User: What chemical problem does a binder face on this AsnC family transcriptional regulator?

Target: MDKTDIGILRALQQDGRASAQQLSELVGLSAAPVWRRVKALEGAGVIQGYSAQVDRSKVGLAGCMFAQISLERHSADTVENFERSVRDAPEILECYSVTGDSDYLLKILVESPAEYDRFLHRFLFNLPGIRQTRSIVALREIKHEVRLPL

Starting binder: GKYRWEFNASPLALKIIDEDLLKKVKEGTSAFPLPVKFEDFALENEAPVEIIRRRDPDTGEQTLEGILKDKDGKIYTWTFIREKEKKQ

Backbone model:
Amino acid sequence: MDKTDIGILRALQQDGRASAQQLSELVGLSAAPVWRRVKALEGAGVIQGYSAQVDRSKVGLAGCMFAQISLERHSADTVENFERSVRDAPEILECYSVTGDSDYLLKILVESPAEYDRFLHRFLFNLPGIRQTRSIVALREIKHEVRLPL
Amino acid sequence: GKYRWEFNASPLALKIIDEDLLKKVKEGTSAFPLPVKFEDFALENEAPVEIIRRRDPDTGEQTLEGILKDKDGKIYTWTFIREKEKKQ
Repeated sequence: MDKTDIGILRALQQDGRASAQQLSELVGLSAAPVWRRVKALEGAGVIQGYSAQVDRSKVGLAGCMFAQISLERHSADTVENFERSVRDAPEILECYSVTGDSDYLLKILVESPAEYDRFLHRFLFNLPGIRQTRSIVALREIKHEVRLPL
Repeated sequence: GKYRWEFNASPLALKIIDEDLLKKVKEGTSAFPLPVKFEDFALENEAPVEIIRRRDPDTGEQTLEGILKDKDGKIYTWTFIREKEKKQ
């Protein structure tokens, strides 16, 4: 991946609707080579897709919660059931296997504490292998950046 | 089996408990027992609220602990213990 490809990625992170012509002006190539580079980046999976960035507070998702999960056992069944349930839950935006005293860290968006309670009840009801859930409320979102520092 | 909840709160926590919310928590099977008005308290105090749910692997007993530490360092705690139903 060369300097031109990085330039294309930077530009698309700023404006995902940028045309091949707009990109060509930024990277100093004609539109056809730029279009081919974009398609190659998409085909290689470097560009995973395009989506709108949405302000969660303006769509009623004001509650941001983090959950630390500890499993009772690390058997293949327990891990698979948990991770599948995570993938199936649209309220969970992020899930990481982490070091430390907990097994996973989740980022969860909800409309309210009451909705969070209902979500956890459903989620935990279907997962008997969870030993502990520590819920932490995000009070203020200081920074939320999705653009990579290329 | 069925469970019943036992509720305890520290003296400081009793001063911030919302009785209507507490009633709803006691009547439900809450996984996030928040017997305080979260919006008012969280914004006003800028303090973390932690809810810890544990399940004893041997007995199946569940505990739910709410822990709040305000910006002055005062600690507010409340607990719910979900016990298996037994004949009364």

Model: The site spans helix, strand and loop, mixing oily side chains with charged ones. A binder has to cover nonpolar surface while compensating any polar groups it takes away from water. All structures and binding outcomes here come from computation, not measurement. The starting binder has no reliably predicted position on the target. Each round mutates the best design so far, called the template.

User: Do V to I at position 36 and D to E at position 40 make it bind better?

Model: Yes, predicted binding goes up, and this becomes the template. Both mutations lengthen side chains in the binder's third helix, yet neither new residue touches the target consistently. The contacts don't explain the gain, and neither mutation can take sole credit.

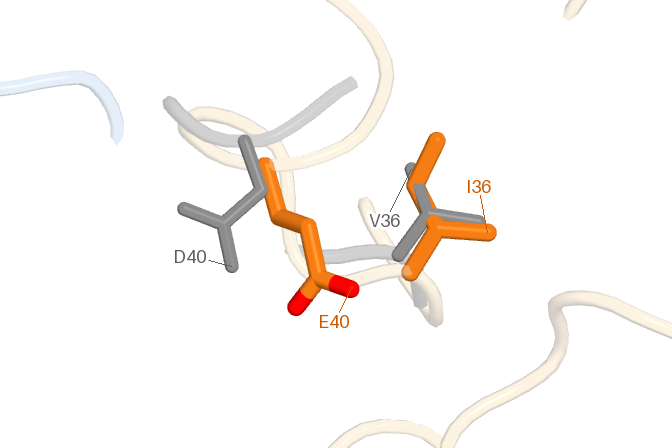
V to I at 36 and D to E at 40, with old side chains gray and new ones orange; target residues, blue in close-ups, are too distant to appear here. Throughout, dashed lines are the polar contacts of just the one model drawn; the text counts only contacts that most of the models share.

User: Is the variant with A to F at position 31 and F to D at position 38 the better binder?

Model: No, it is predicted worse. In that same helix, F31 keeps alanine's backbone hydrogen bond to target D117 and contacts with L120 and H121, and also reaches L124. But D38 gives up the phenylalanine's contact with target P113 and V137, and binder T29 leaves target H121. Losing that nonpolar cover plausibly outweighs the gain, though the mutations aren't tested separately.

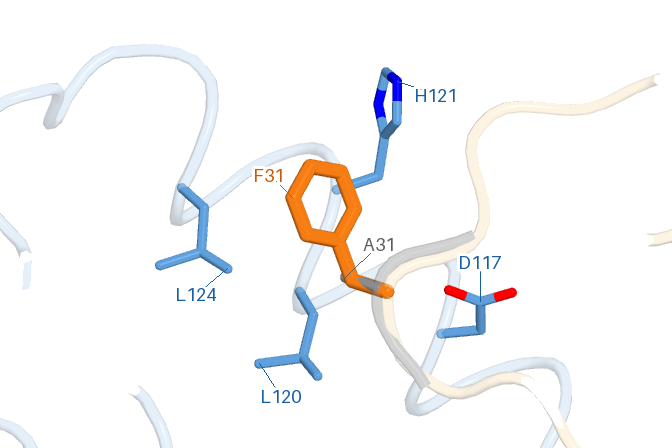
A to F at 31, beside target D117, L120, H121 and L124.

User: Does binding get worse or better with E to N at position 50?

Model: Much worse, most likely. E50, on the binder's second strand, forms a salt bridge with target R134. With neutral asparagine, the binder has no dependable placement, suggesting that this charge pair helps locate the strand.

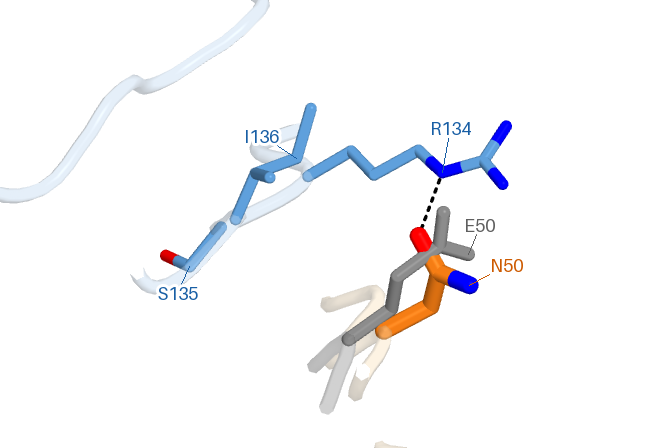
E to N at 50, near target R134, S135 and I136.

User: What happens if we go with A to P at position 31?

Model: Predicted binding gets weaker. A31 hydrogen-bonds through its backbone to target D117 and rests against L120 and H121, whereas the proline variant's position is uncertain. Proline lacks a backbone NH and strains helices, either of which could disturb this contact.

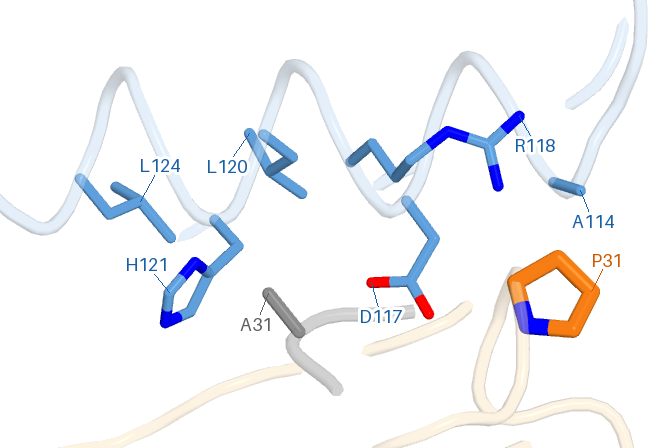
A to P at 31, overlaid on the earlier pose near target D117, L120 and H121.

User: Would E to M at position 39 improve on the template?

Model: Yes, a large predicted improvement, and it becomes the template. E39, in the third helix, has no lasting target contact, while methionine settles against target P113, Y116 and V137. A flexible, uncharged chain probably suits this oily patch, where burying a carboxylate would be costly. The helix's other contacts shift too: binder I36 now meets target P113, A114 and D117, while binder T29 and S30 lose their hydrogen bonds to target H121 and D117, respectively.

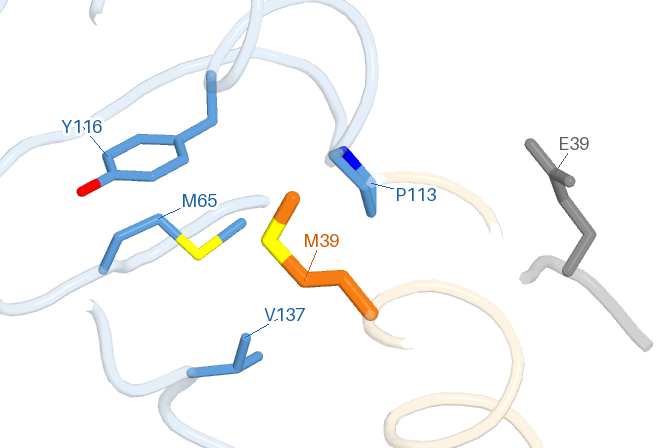
E to M at 39, with the old binder overlaid on the new pose near target P113, Y116 and V137.

User: Do E to S at position 46 and I to V at position 51 strengthen binding?

Model: No, the pair is predicted to bind worse. The binder's loop residue E46 lies against target R140, but serine only grazes L139. On the strand, V51 keeps isoleucine's backbone hydrogen bond with target S135. Either shorter side chain could be responsible.

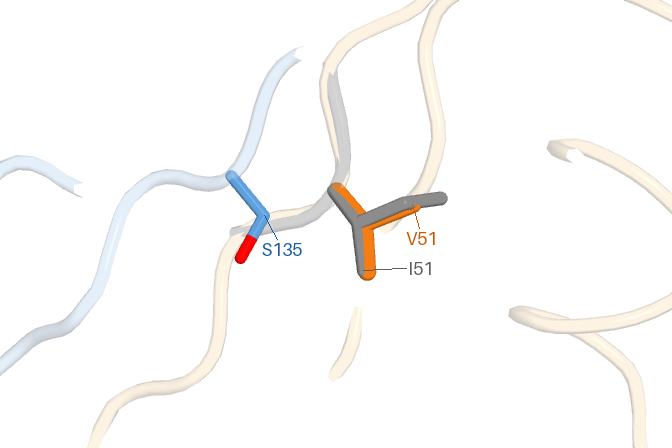
I to V at 51, beside target S135.

User: Is the variant with F to S at position 32 the better binder?

Model: Yes, it is predicted better and becomes the template. In the third helix, F32 leans against target D117 and H121. Serine trades those contacts for a hydrogen bond to D117. A small hydroxyl is probably a better neighbor for that carboxylate than an aromatic ring.

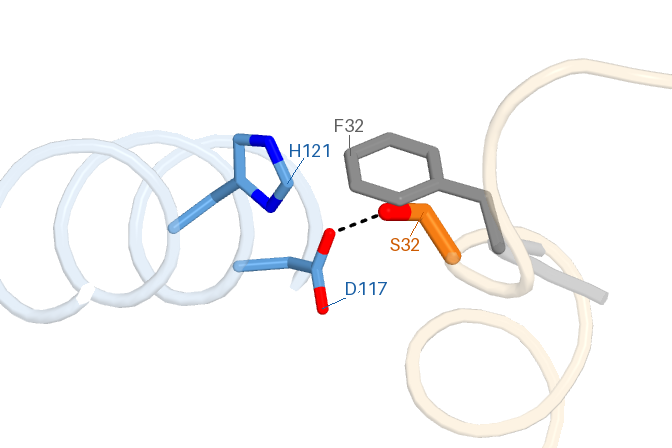
F to S at 32, near target D117 and H121.

User: Is binding worse or better with D to E at the binder's position 72?

Model: Most likely neither, so the template stays. This loop position has no persistent target contact with either residue, and the charge is unchanged.

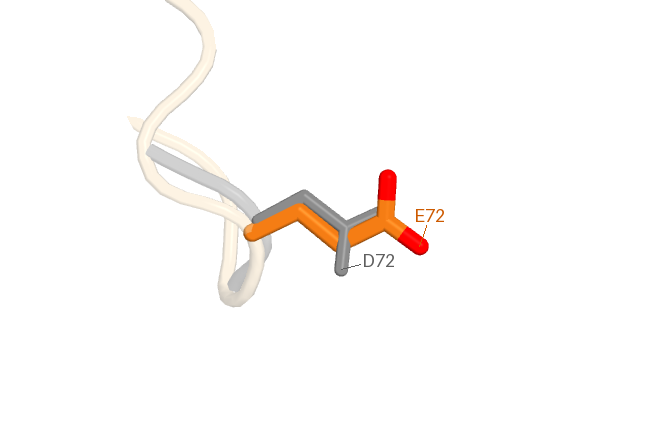
D to E at binder position 72, with no target residue close enough to show.

User: What happens with N to T at position 8 and E to D at position 19?

Model: Predicted binding is roughly unchanged. These conservative mutations sit in the binder's first strand and second helix, and neither position engages the target before or after.

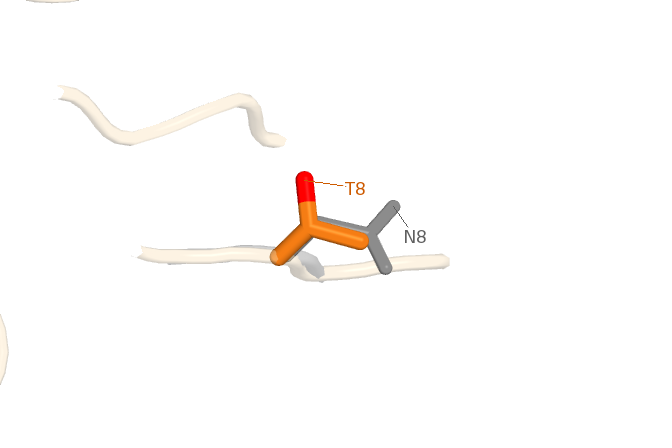
N to T at 8, with no target residue close enough to show.

User: Would A to E at position 42 improve on the template?

Model: No, a major predicted setback. A42, in the third helix, only brushes target L139, yet with glutamate the binder has no convincing placement. The likely problem is a larger, charged group pushed toward nonpolar surface. Even a lightly contacting position can be restrictive.

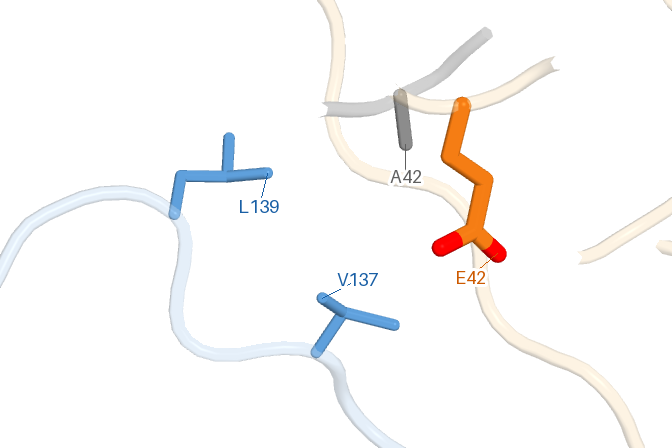
A to E at 42, near target V137 and L139.

User: Does R to L at position 55 make it bind better?

Model: No, predicted binding stays about the same. On the second strand, R55 forms a salt bridge with target E72 and a hydrogen bond to the backbone of P128. Leucine loses both but keeps the backbone pairing with target R131. That pairing may matter more than the side chain, whose polar bonds compete with water.

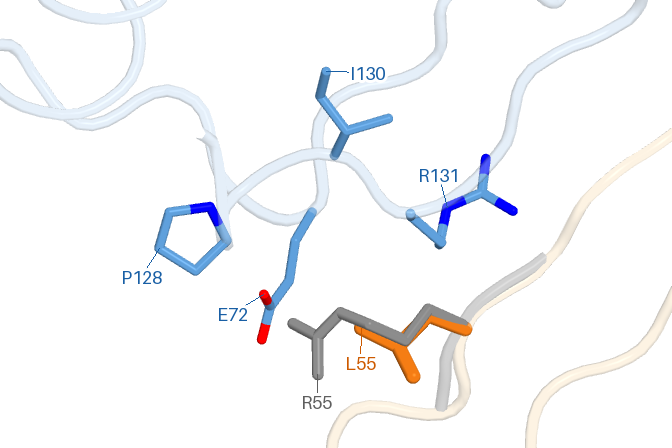
R to L at 55, among target E72, P128, I130 and R131.

User: Is the variant with E to D at position 46 and P to S at position 57 the better binder?

Model: No, it is predicted comparable. D46 only skims target L139 and R140, loosening glutamate's contact with R140. In another loop, S57 hydrogen-bonds to target E72, which proline simply rests against. Binder R55 exchanges its E72 salt bridge for hydrogen bonds to the target backbone at L127 and I130, and binder D58 comes near the like-charged E72. Gains and losses may cancel.

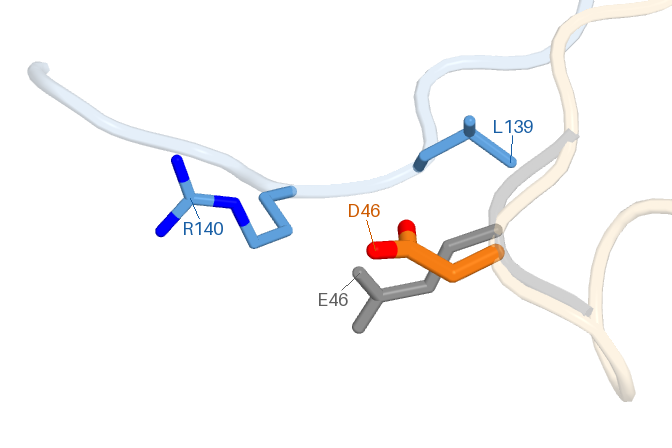
E to D at 46, beside target L139 and R140.

User: Does binding get worse or better with R to V at position 54?

Model: Most likely neither. On the strand, valine keeps arginine's contact with target Q132, losing the hydrogen bond to it but also removing a positive charge near target R134. These effects may offset each other. Binder R55 also moves from target E72 and P128 to the backbone of L124 and L127.

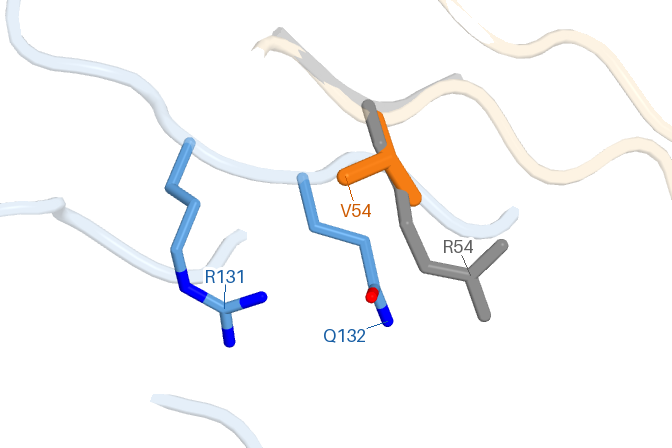
R to V at 54, near target R131 and Q132.

User: What happens if we go with I to D at position 36?

Model: Predicted binding gets much weaker. From the third helix, I36 covers target P113, A114 and D117. Aspartate retains only the A114 contact and puts its negative charge near D117, while binder E46 loses contact with target R140. Lost nonpolar contact and charge repulsion probably act together.

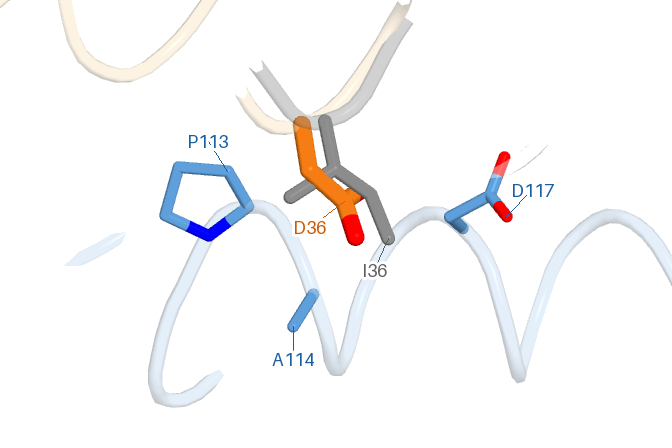
I to D at 36, beside target P113, A114 and D117.

User: Would L to F at position 43 improve on the template?

Model: No, a predicted setback. L43, also in the third helix, sits against target P113 and V137. Phenylalanine keeps both and adds M65, so the contacts alone don't explain the decline. The larger, rigid ring may simply fit less comfortably.

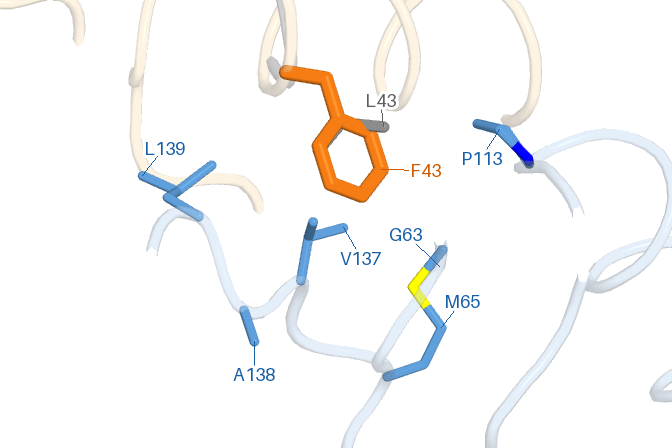
L to F at 43, near target M65, P113 and V137.

User: Does E to L at position 46 make it bind better?

Model: No, predicted binding stays about the same. Leucine makes only glancing contact with target L139 and R140, so glutamate's closer contact with R140 seems dispensable. This hints that the earlier decline with S46 and V51 comes from the valine, though neither is tested alone.

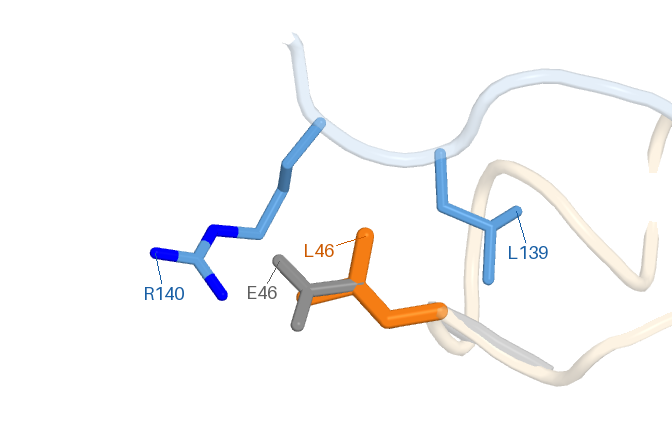
E to L at 46, beside target L139 and R140.

User: Is the variant with P to R at position 57 the better binder?

Model: No, it is predicted comparable. Arginine lies against target E72 as proline does, without forming a salt bridge. Binder R55 trades its bonds to target E72 and P128 for one to the L124 backbone, and binder R54 no longer sits near target R134. This region seems to accept several arrangements.

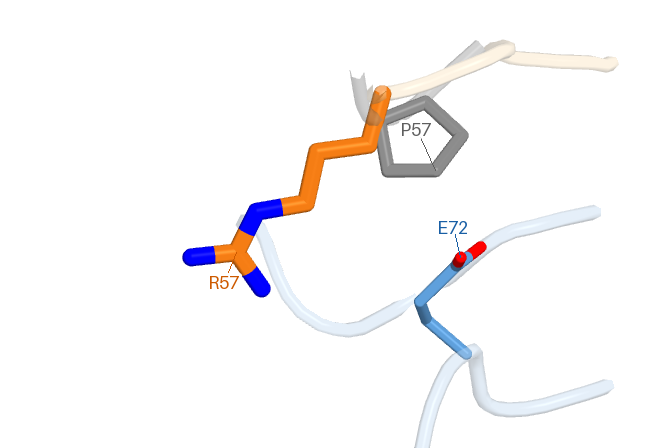
P to R at 57, beside target E72.

User: Does binding get worse or better with S to P at position 32?

Model: Far worse, most likely. Serine's hydrogen bond to target D117 disappears, and proline makes no stable target contact. Since phenylalanine also lacks that bond, part of the damage may come from proline distorting the helix.

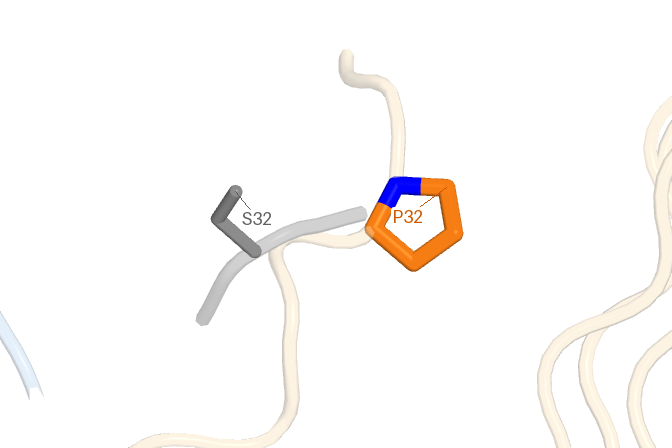
S to P at 32, with the old binder overlaid on the new pose and no target residue close enough to show.

User: Which design is best overall?

Model: The template from round seven, which carries I36, E40, M39 and S32. It is predicted to bind far better than the start, with a confidently modelled interface.

Final binder: GKYRWEFNASPLALKIIDEDLLKKVKEGTSASPLPIKFMEFALENEAPVEIIRRRDPDTGEQTLEGILKDKDGKIYTWTFIREKEKKQ

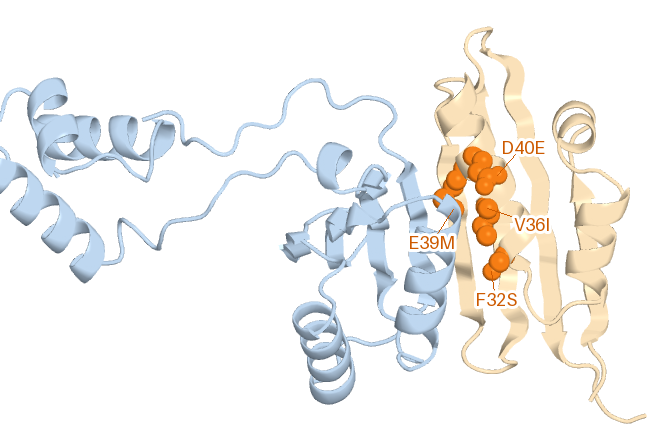
The final complex, with the target pale blue, the binder pale orange and side chains that differ from the start as orange spheres.

User: So what does this target want from a binder?

Model: The predictions favor a helix and a strand working together. On the helix, binder I36, M39 and L43 supply nonpolar, nonaromatic side chains to the patch around target P113, A114, Y116 and V137, with E40 also touching P113. Position 32 does best with a small hydrogen-bond donor for target D117, and position 42 with alanine near target L139.

On the strand, binder I51, R53 and R55 pair through their backbones with target S135, T133 and R131. The predictions favor an acid at 50 for target R134, and binder R53 adds a salt bridge to target D117, though it is never varied. Positions 46, 54, 55 and 57 tolerate different side chains, without predicted gain.

The changes to avoid, according to the predictions, are acids at 36 or 42, proline at 31 or 32, an aromatic ring at 43, and losing the negative charge at 50.